# Side-chain replacements in a minibinder for a Hint domain protein

A binding site made largely of β-strands poses a problem of fit. Oily side chains lie among charged ones, and a helical partner must cover the former while leaving the latter access to water or to suitable polar groups. The site here belonged to a Hedgehog/Intein (Hint) domain-containing protein from Paracoccaceae, and the partner was a 65-residue minibinder that met it with two helices.

Target sequence: MLCEGGQDVCFETPQAAPEWQADVIRKGSNLRETTTDPQTGTTTLHIVDDFGARKDADHVLITDSVARECWVIHPDDPLSARGRTHWCDILQRVNWCLRTETYSHMWADAANFHLSARIEAYEGDRLVFEKDFTETIPRDMI

Starting binder sequence: HKEIIKELEKQGKGFEKAADHFSEFVDKIIEETDSEDLKKLLRQEEIGMKKSAKSFAKIAEELLS

Predicted structure:
Amino acid sequence: MLCEGGQDVCFETPQAAPEWQADVIRKGSNLRETTTDPQTGTTTLHIVDDFGARKDADHVLITDSVARECWVIHPDDPLSARGRTHWCDILQRVNWCLRTETYSHMWADAANFHLSARIEAYEGDRLVFEKDFTETIPRDMI
Amino acid sequence: HKEIIKELEKQGKGFEKAADHFSEFVDKIIEETDSEDLKKLLRQEEIGMKKSAKSFAKIAEELLS
Repeated sequence: MLCEGGQDVCFETPQAAPEWQADVIRKGSNLRETTTDPQTGTTTLHIVDDFGARKDADHVLITDSVARECWVIHPDDPLSARGRTHWCDILQRVNWCLRTETYSHMWADAANFHLSARIEAYEGDRLVFEKDFTETIPRDMI
Repeated sequence: HKEIIKELEKQGKGFEKAADHFSEFVDKIIEETDSEDLKKLLRQEEIGMKKSAKSFAKIAEELLS
């Protein structure tokens, strides 16, 4: 069925229910920047994945999500490779806001692979939950 | 150069295993949590960690190119 510009004024084919429109508060974006330190030769990649903020069609829930990442390596030493991440996720209702912030760090040495993380949750400005996680995977297990 | 790539791929596998353990840790937190909104955000944290771990080797290789 051919439609011209005014699609919703003619229902030419049955479809799944129309997608509800969300009010966009902040449009998503992506930033990716690589730099190299001329003194050390270390290369750093910064990434910001801004998934945006939106209010759902019934206006009772706002979602907001941003991931920030920092990756580092010296080209002559693969054991110098490291990753750090920070995820900030928000769910907001009329009189209530829940925010989580998760931090991570990934690195390796001659014997192990390491992952550390911290999860924090806030209701408004009040910290209501926190947990640390640390894992070490021996290199010979891989 | 090939040895560096092999090492980075091995690091990626190690971090993926650690991220699987992170997911188990978060699953236990979800079981203890009454807030459906907090459970939703915690599941997103699992997804983010696994994504980062899976992409580690590819990202490191891109930085070397």

All structures and binding effects described here were computed, and only experiments could confirm them. Each variant carried one replacement in the binder and was compared with the template, the best design up to that point.

## Phe25 to Val

Phe25, in the binder's first helix, rested against target Lys131 and Phe133. Replacing it with valine appeared to have no effect on predicted binding, and the template was unchanged. Val25 still touched Phe133 but no longer reached Lys131, which suggested that the full ring was dispensable here.

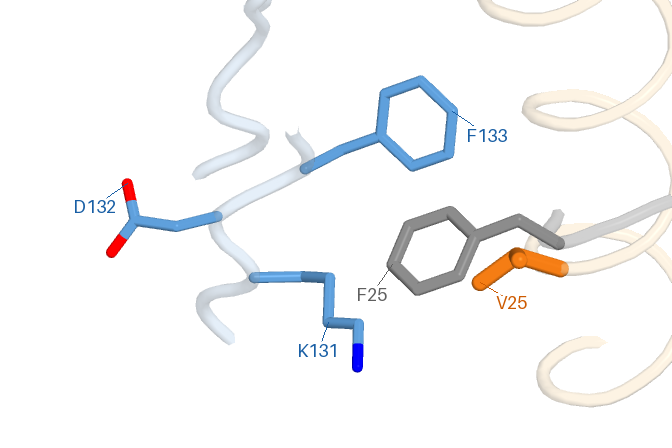
Phe25 to Val near target Lys131 and Phe133, with the old side chain gray, the new one orange and target residues blue. These views use one predicted model apiece and draw its polar contacts as dashes; a bond that most other predictions lack is treated as absent in the text.

## His21 to Lys

One turn earlier, His21 lay against target Glu135 and formed a hydrogen bond with it. With lysine in its place, the binder was expected to bind more tightly, and this variant became the template. Lys21 kept the contact but not the hydrogen bond. Lysine is more reliably positive than histidine, so attraction to the carboxylate may have helped, although no salt bridge appeared in this model.

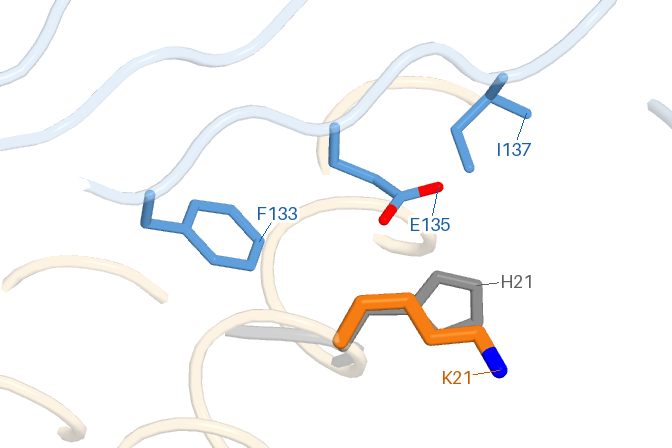
His21 to Lys, with target Phe133, Glu135 and Ile137.

## Asp37 to Phe

Asp37, near the start of the second helix, touched target Leu91 and formed a salt bridge with target Arg93. The binder with phenylalanine here was predicted to bind as avidly as the template, which was retained. Phe37 gave up the salt bridge and lay against target Leu91 and Trp96. Nonpolar contact plausibly compensated for the lost charge pair.

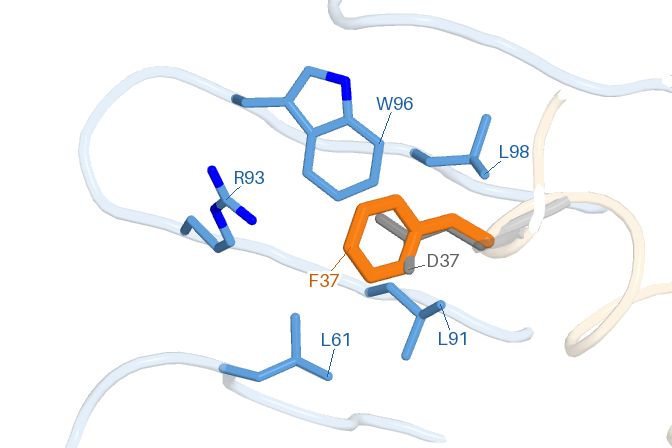
Asp37 to Phe, with target Leu91, Arg93 and Trp96.

## Ala18 to Val

Ala18 of the first helix sat against target Leu115 and Glu135. Once the binder took on valine, its predicted engagement with the target was impaired, so alanine stayed. Val18 touched target Phe113, Leu115 and Ile137, while binder Gln11 lost target Ala108 and contacts shifted along both helices. A branched side chain may have been too bulky for so close an approach, and valine also favors helices less than alanine does.

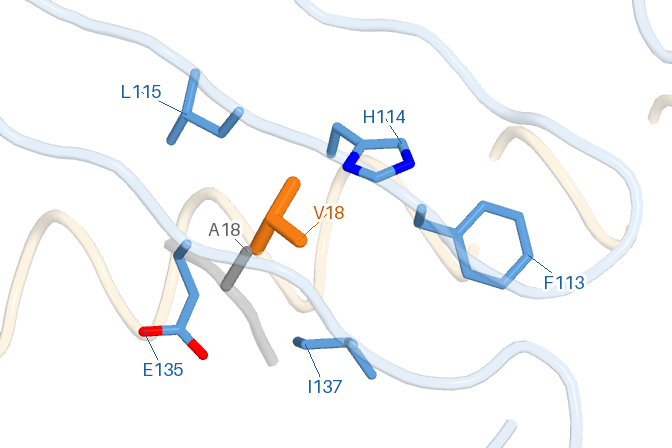
Ala18 to Val, with target Phe113, Leu115, Glu135 and Ile137.

## Asp37 to Gln

Asp37, still beside target Leu91 and paired with Arg93, was next replaced with glutamine. The binder ended up binding worse in the prediction, and the variant was set aside. Gln37 touched target Leu91 and Trp96, as phenylalanine had, and likewise lacked the salt bridge. Its polar amide probably offered too little oily surface to make up the loss.

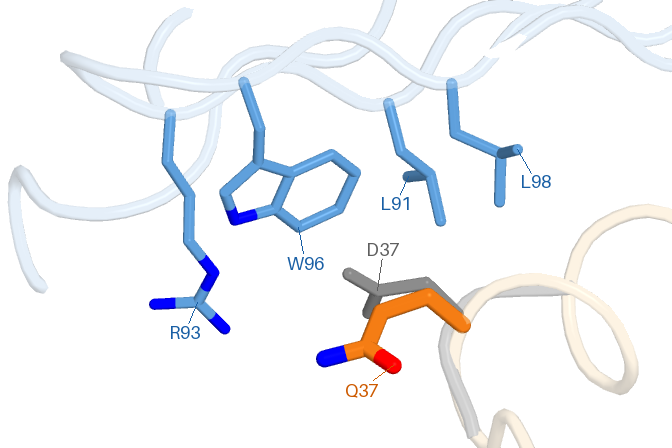
Asp37 to Gln, with target Leu91, Arg93 and Trp96.

## Glu7 to Leu

Early in the first helix, Glu7 touched target Pro78 and formed a salt bridge with target Arg139. Given leucine instead, the binder was predicted to bind far less readily, so glutamate was kept. Leu7 preserved the proline contact but could not pair with the arginine, and binder Ala18 lost touch with target Glu135. The salt bridge probably anchored this end of the helix.

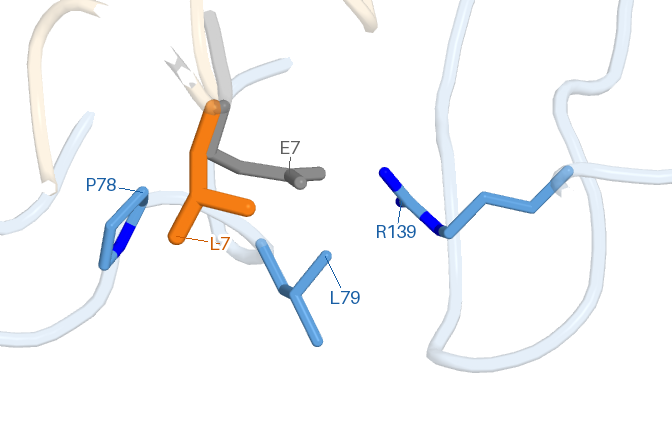
Glu7 to Leu, with target Pro78 and Arg139.

## Lys10 to Arg

Lys10 of the first helix lay against Ile142, the target's last residue. Arginine here appeared to leave predicted binding unaffected and was not adopted. Arg10 added contacts with target Phe113 and Arg139, including a hydrogen bond to the latter's backbone. It also brought two positive charges close together, and their repulsion may have cancelled the gain.

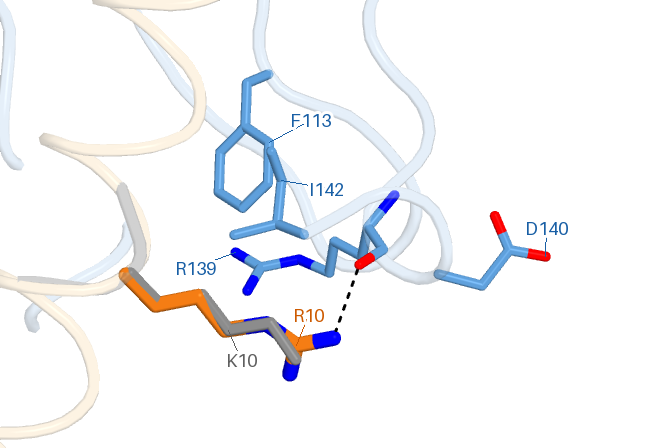
Lys10 to Arg, with target Phe113, Arg139 and Ile142.

## Leu63 to Ser

Near the end of the second helix, Leu63 nestled among target Thr43, Leu45, Trp71 and Ile73. With serine, the binder was expected to bind much less tightly, and the template stood. Ser63 only grazed Thr43 and Ile73, and farther away binder Leu42 lost target Ile119. A small polar side chain presumably left this largely hydrophobic patch uncovered.

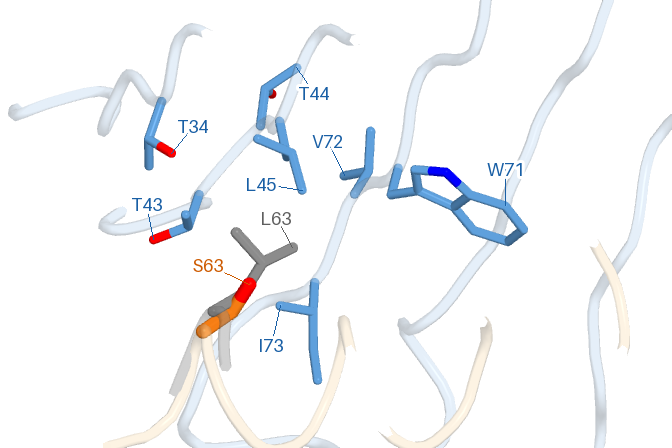
Leu63 to Ser, with target Thr43, Leu45, Trp71 and Ile73.

## Phe22 to Met

Phe22 of the first helix contacted target Ala117, Ile119 and Phe133. The binder with methionine here was predicted to bind less avidly than the template and was not carried forward. Met22 retained only Phe133, and binder Met49 lost target Leu115. Thinner coverage of these strands may have outweighed a new salt bridge between binder Lys21 and target Glu135.

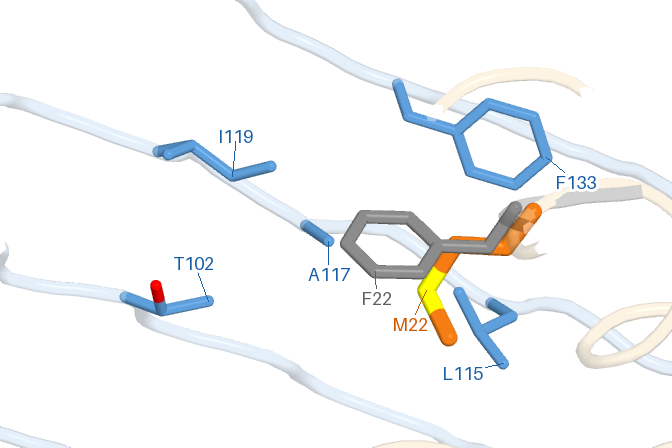
Phe22 to Met, with target Ala117, Ile119 and Phe133.

## Ala19 to Leu

Ala19, also in the first helix, made only glancing contact with target Leu115. When it became leucine, modelled engagement was impaired, so alanine remained. Leu19 reached target Met106 and Leu115, but binder Met49 lost Leu115 and binder Ala18 lost target Glu135. The larger side chain seemed to compete for space that its neighbors already used.

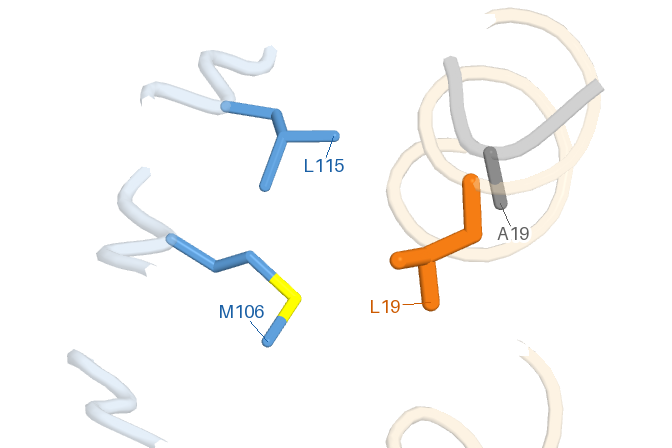
Ala19 to Leu, with target Met106 and Leu115.

## Gly14 to Trp

Gly14 of the first helix lay just within reach of target Phe113, Ile137 and Ile142. With tryptophan there, the binder ended up a poorer predicted partner, and glycine was kept. Trp14 spread across target Phe113, His114, Glu135, Thr136 and Ile137, while binder Lys17 lost target Ile142. Despite its broad contact, the indole may have prevented the helix from settling closely.

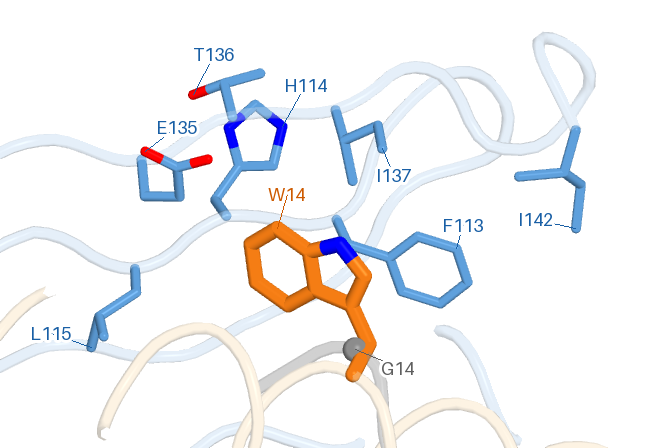
Gly14 to Trp, with target Phe113, His114, Glu135, Thr136, Ile137 and Ile142.

## Phe15 to Arg

The adjacent Phe15 lay against target Met106, Trp107, Phe113 and His114. Carrying arginine instead, the binder was computed to bind far less readily, and the template was unchanged. Arg15 formed a hydrogen bond to the backbone of target Ala81 and still touched Met106 and Trp107, but lost Phe113 and His114. One hydrogen bond probably could not repay the cost of drawing a charge out of water into these oily surroundings.

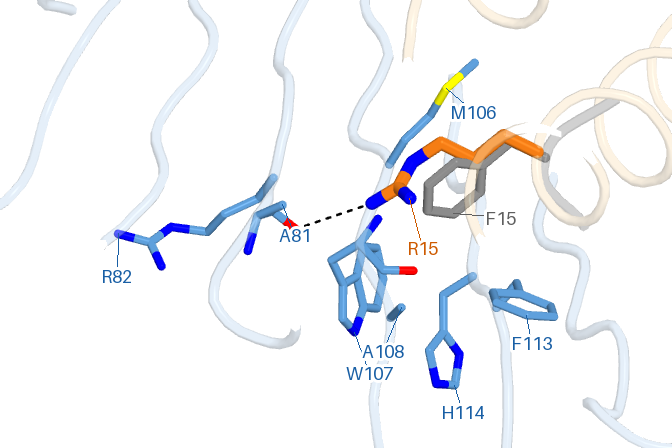
Phe15 to Arg, with target Ala81, Met106, Trp107, Phe113 and His114.

## Ser55 to Thr

Ser55 of the second helix brushed target Trp71. Threonine appeared to make no difference to predicted binding, so serine stayed. Thr55 touched target Glu69, and binder Gly48 and Lys51 gained contacts with target Trp87. Binder Ser52, however, lost target Trp71 and binder Leu63 lost target Thr43. These gains and losses seemingly balanced.

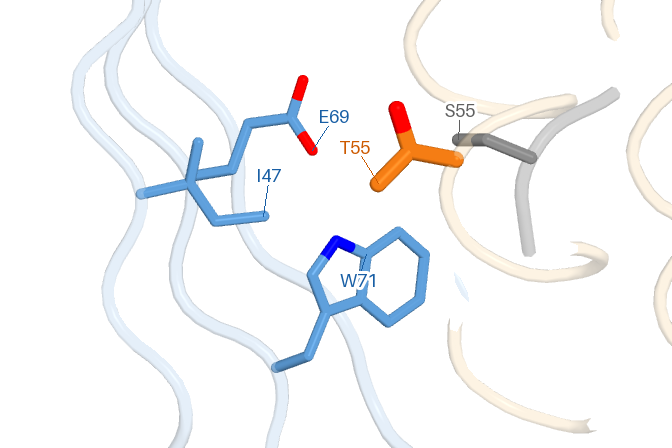
Ser55 to Thr, with target Glu69 and Trp71.

## Leu63 to Phe

Leu63, in its patch of target Thr43, Leu45, Trp71 and Ile73, was now replaced with phenylalanine. The binder was expected to bind just as tightly, and leucine was retained. Phe63 touched target Thr43, Ile73 and Pro75, while binder Leu64 relinquished the latter two. Together with the serine variant, this suggested that the patch needed hydrophobic bulk but accepted more than one shape.

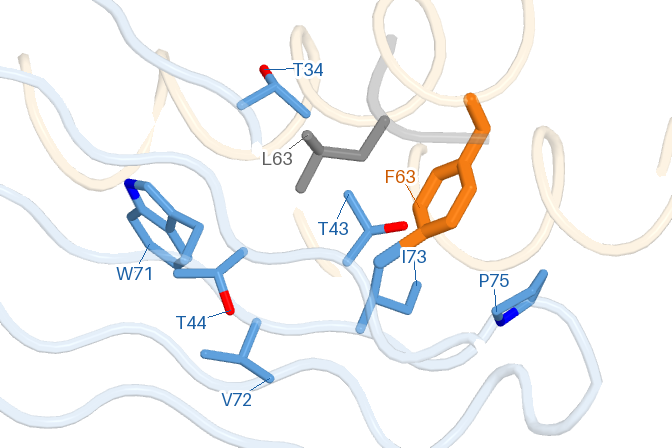
Leu63 to Phe, with target Thr43, Trp71, Ile73 and Pro75.

## Glu62 to Asp

Glu62 of the second helix formed a salt bridge with target Arg32. The binder with aspartate here was predicted to bind less avidly than the template, so glutamate stayed. Asp62 kept the salt bridge, but binder Leu63 lost target Trp71. Reaching the arginine with a shorter side chain may have pulled the helix out of its best position.

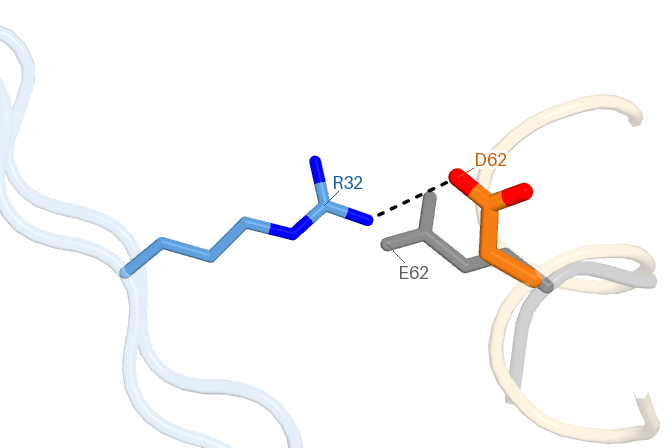
Glu62 to Asp, with target Arg32.

## Phe15 to Ile

Phe15, against target Met106, Trp107, Phe113 and His114, was this time replaced with isoleucine. Predicted engagement was enhanced, and the variant became the template, carrying both Ile15 and Lys21. Of the ring's partners, Ile15 touched only Met106, which binder Phe56 now reached as well. A compact side chain that remained nonpolar, unlike arginine, may have let both helices settle around this methionine.

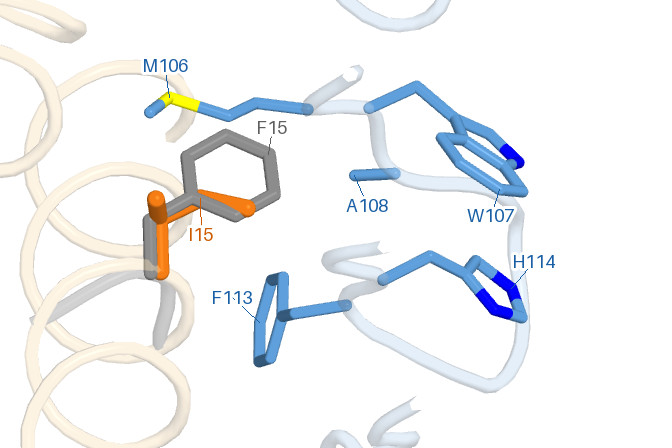
Phe15 to Ile, with target Met106, Trp107, Phe113 and His114.

## Ile29 to Met

Late in the first helix, Ile29 rested on target Phe129 and Lys131. With methionine, the binder ended up binding about as well as before in the prediction, and isoleucine was kept. Met29 touched the same residues, so either hydrophobic shape seemed adequate at this edge of the site.

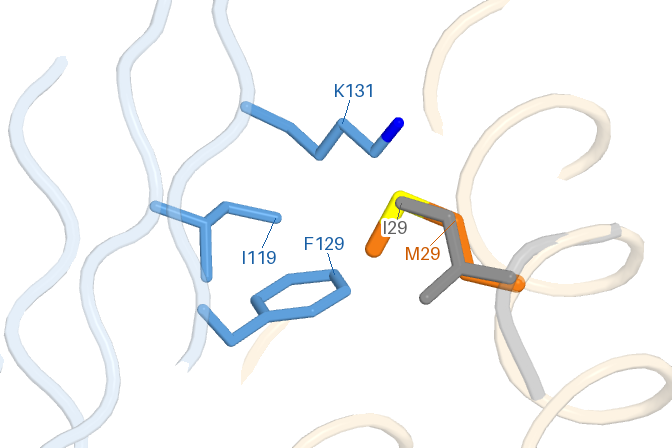
Ile29 to Met, with target Phe129 and Lys131.

## Phe22 to Glu

Phe22, still contacting target Ala117, Ile119 and Phe133, was replaced with glutamate. The binder was now predicted to bind more readily, and Glu22 joined Ile15 and Lys21 in the template. Glu22 touched target Leu115, Ala117 and Phe133. Binder Glu45 gained target Ile119, giving up a hydrogen bond to target Thr100 but also its close approach to the like-charged target Asp89.

Relief of that repulsion may have helped, as may the continued coverage of Ala117 and Ile119. Even so, the contacts did not fully explain why a charge suited this nonpolar spot. Methionine had also been tried on an earlier template, which limited the comparison.

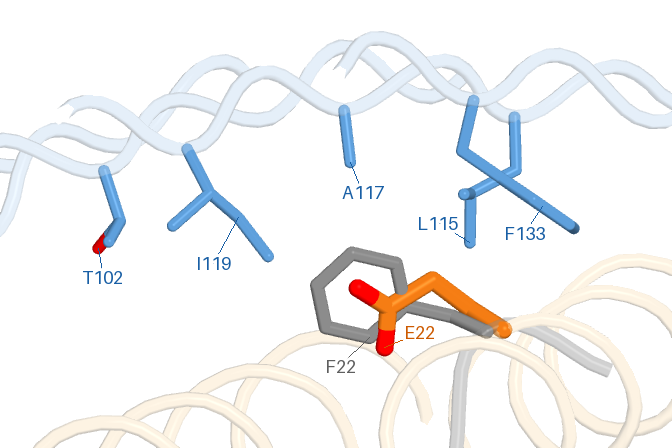
Phe22 to Glu, with target Leu115, Ala117, Ile119 and Phe133.

## Ile15 to Phe

Ile15, touching target Met106, was changed back to phenylalanine, now in the presence of Glu22. This appeared to impair predicted binding, so isoleucine remained. The ring regained target Trp107, Phe113 and His114, but binder Glu22 lost target Leu115, binder Leu42 lost target Ile119, and binder Ser52 lost target Met106. As before, phenylalanine seemed to make its own contacts at the expense of the wider fit.

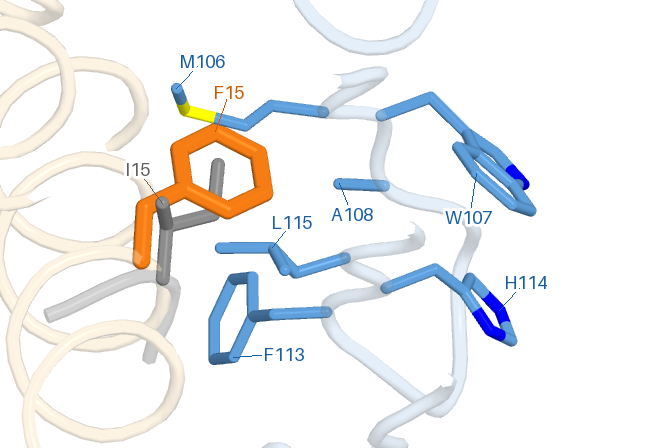
Ile15 to Phe, with target Met106, Trp107, Phe113, His114 and Leu115.

## The resulting design

The best design combined Phe15 to Ile, His21 to Lys and Phe22 to Glu. It was predicted to bind far better than the starting design, and its interface was modelled with confidence.

Final binder sequence: HKEIIKELEKQGKGIEKAADKESEFVDKIIEETDSEDLKKLLRQEEIGMKKSAKSFAKIAEELLS

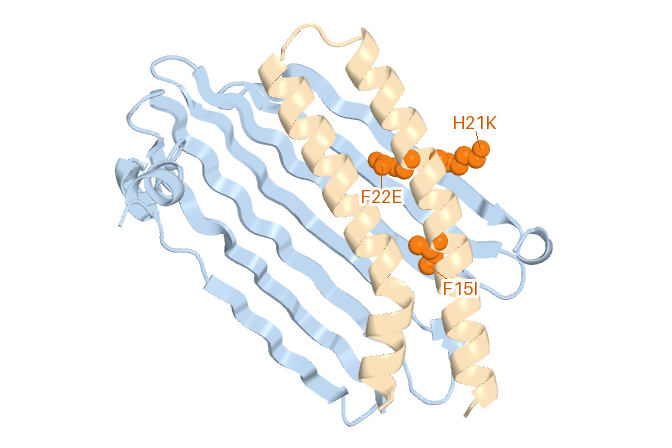
The whole final complex, with the target pale blue, the binder pale orange and the side chains that differ from the start as orange spheres.

## What the predictions favor at this site

The predictions favored acidic binder residues opposite the target's arginines. Glu7, facing Arg139, was especially costly to replace with leucine, and glutamate was preferred to aspartate at position 62, facing Arg32. Asp37, facing Arg93, could give way to phenylalanine but not to glutamine without loss. Opposite target Glu135, lysine was favored over histidine at position 21.

Binder position 63 called for a large hydrophobic side chain, leucine or phenylalanine, against the patch around target Ile73. Position 15 did best with compact, nonpolar isoleucine against target Met106. Position 22 favored glutamate, for uncertain reasons, while positions 10, 25, 29 and 55 tolerated the replacements tried. Binder Gln11, Leu41, Met49 and Phe56 also supported the modelled interface but were never varied.

The predictions argued against arginine at position 15, serine at 63, methionine at 22, and added bulk at Gly14, Ala18 or Ala19. Along that stretch of the first helix, larger side chains reached more of the target yet lowered predicted binding, so the favored design left room for both helices to lie close to the strands.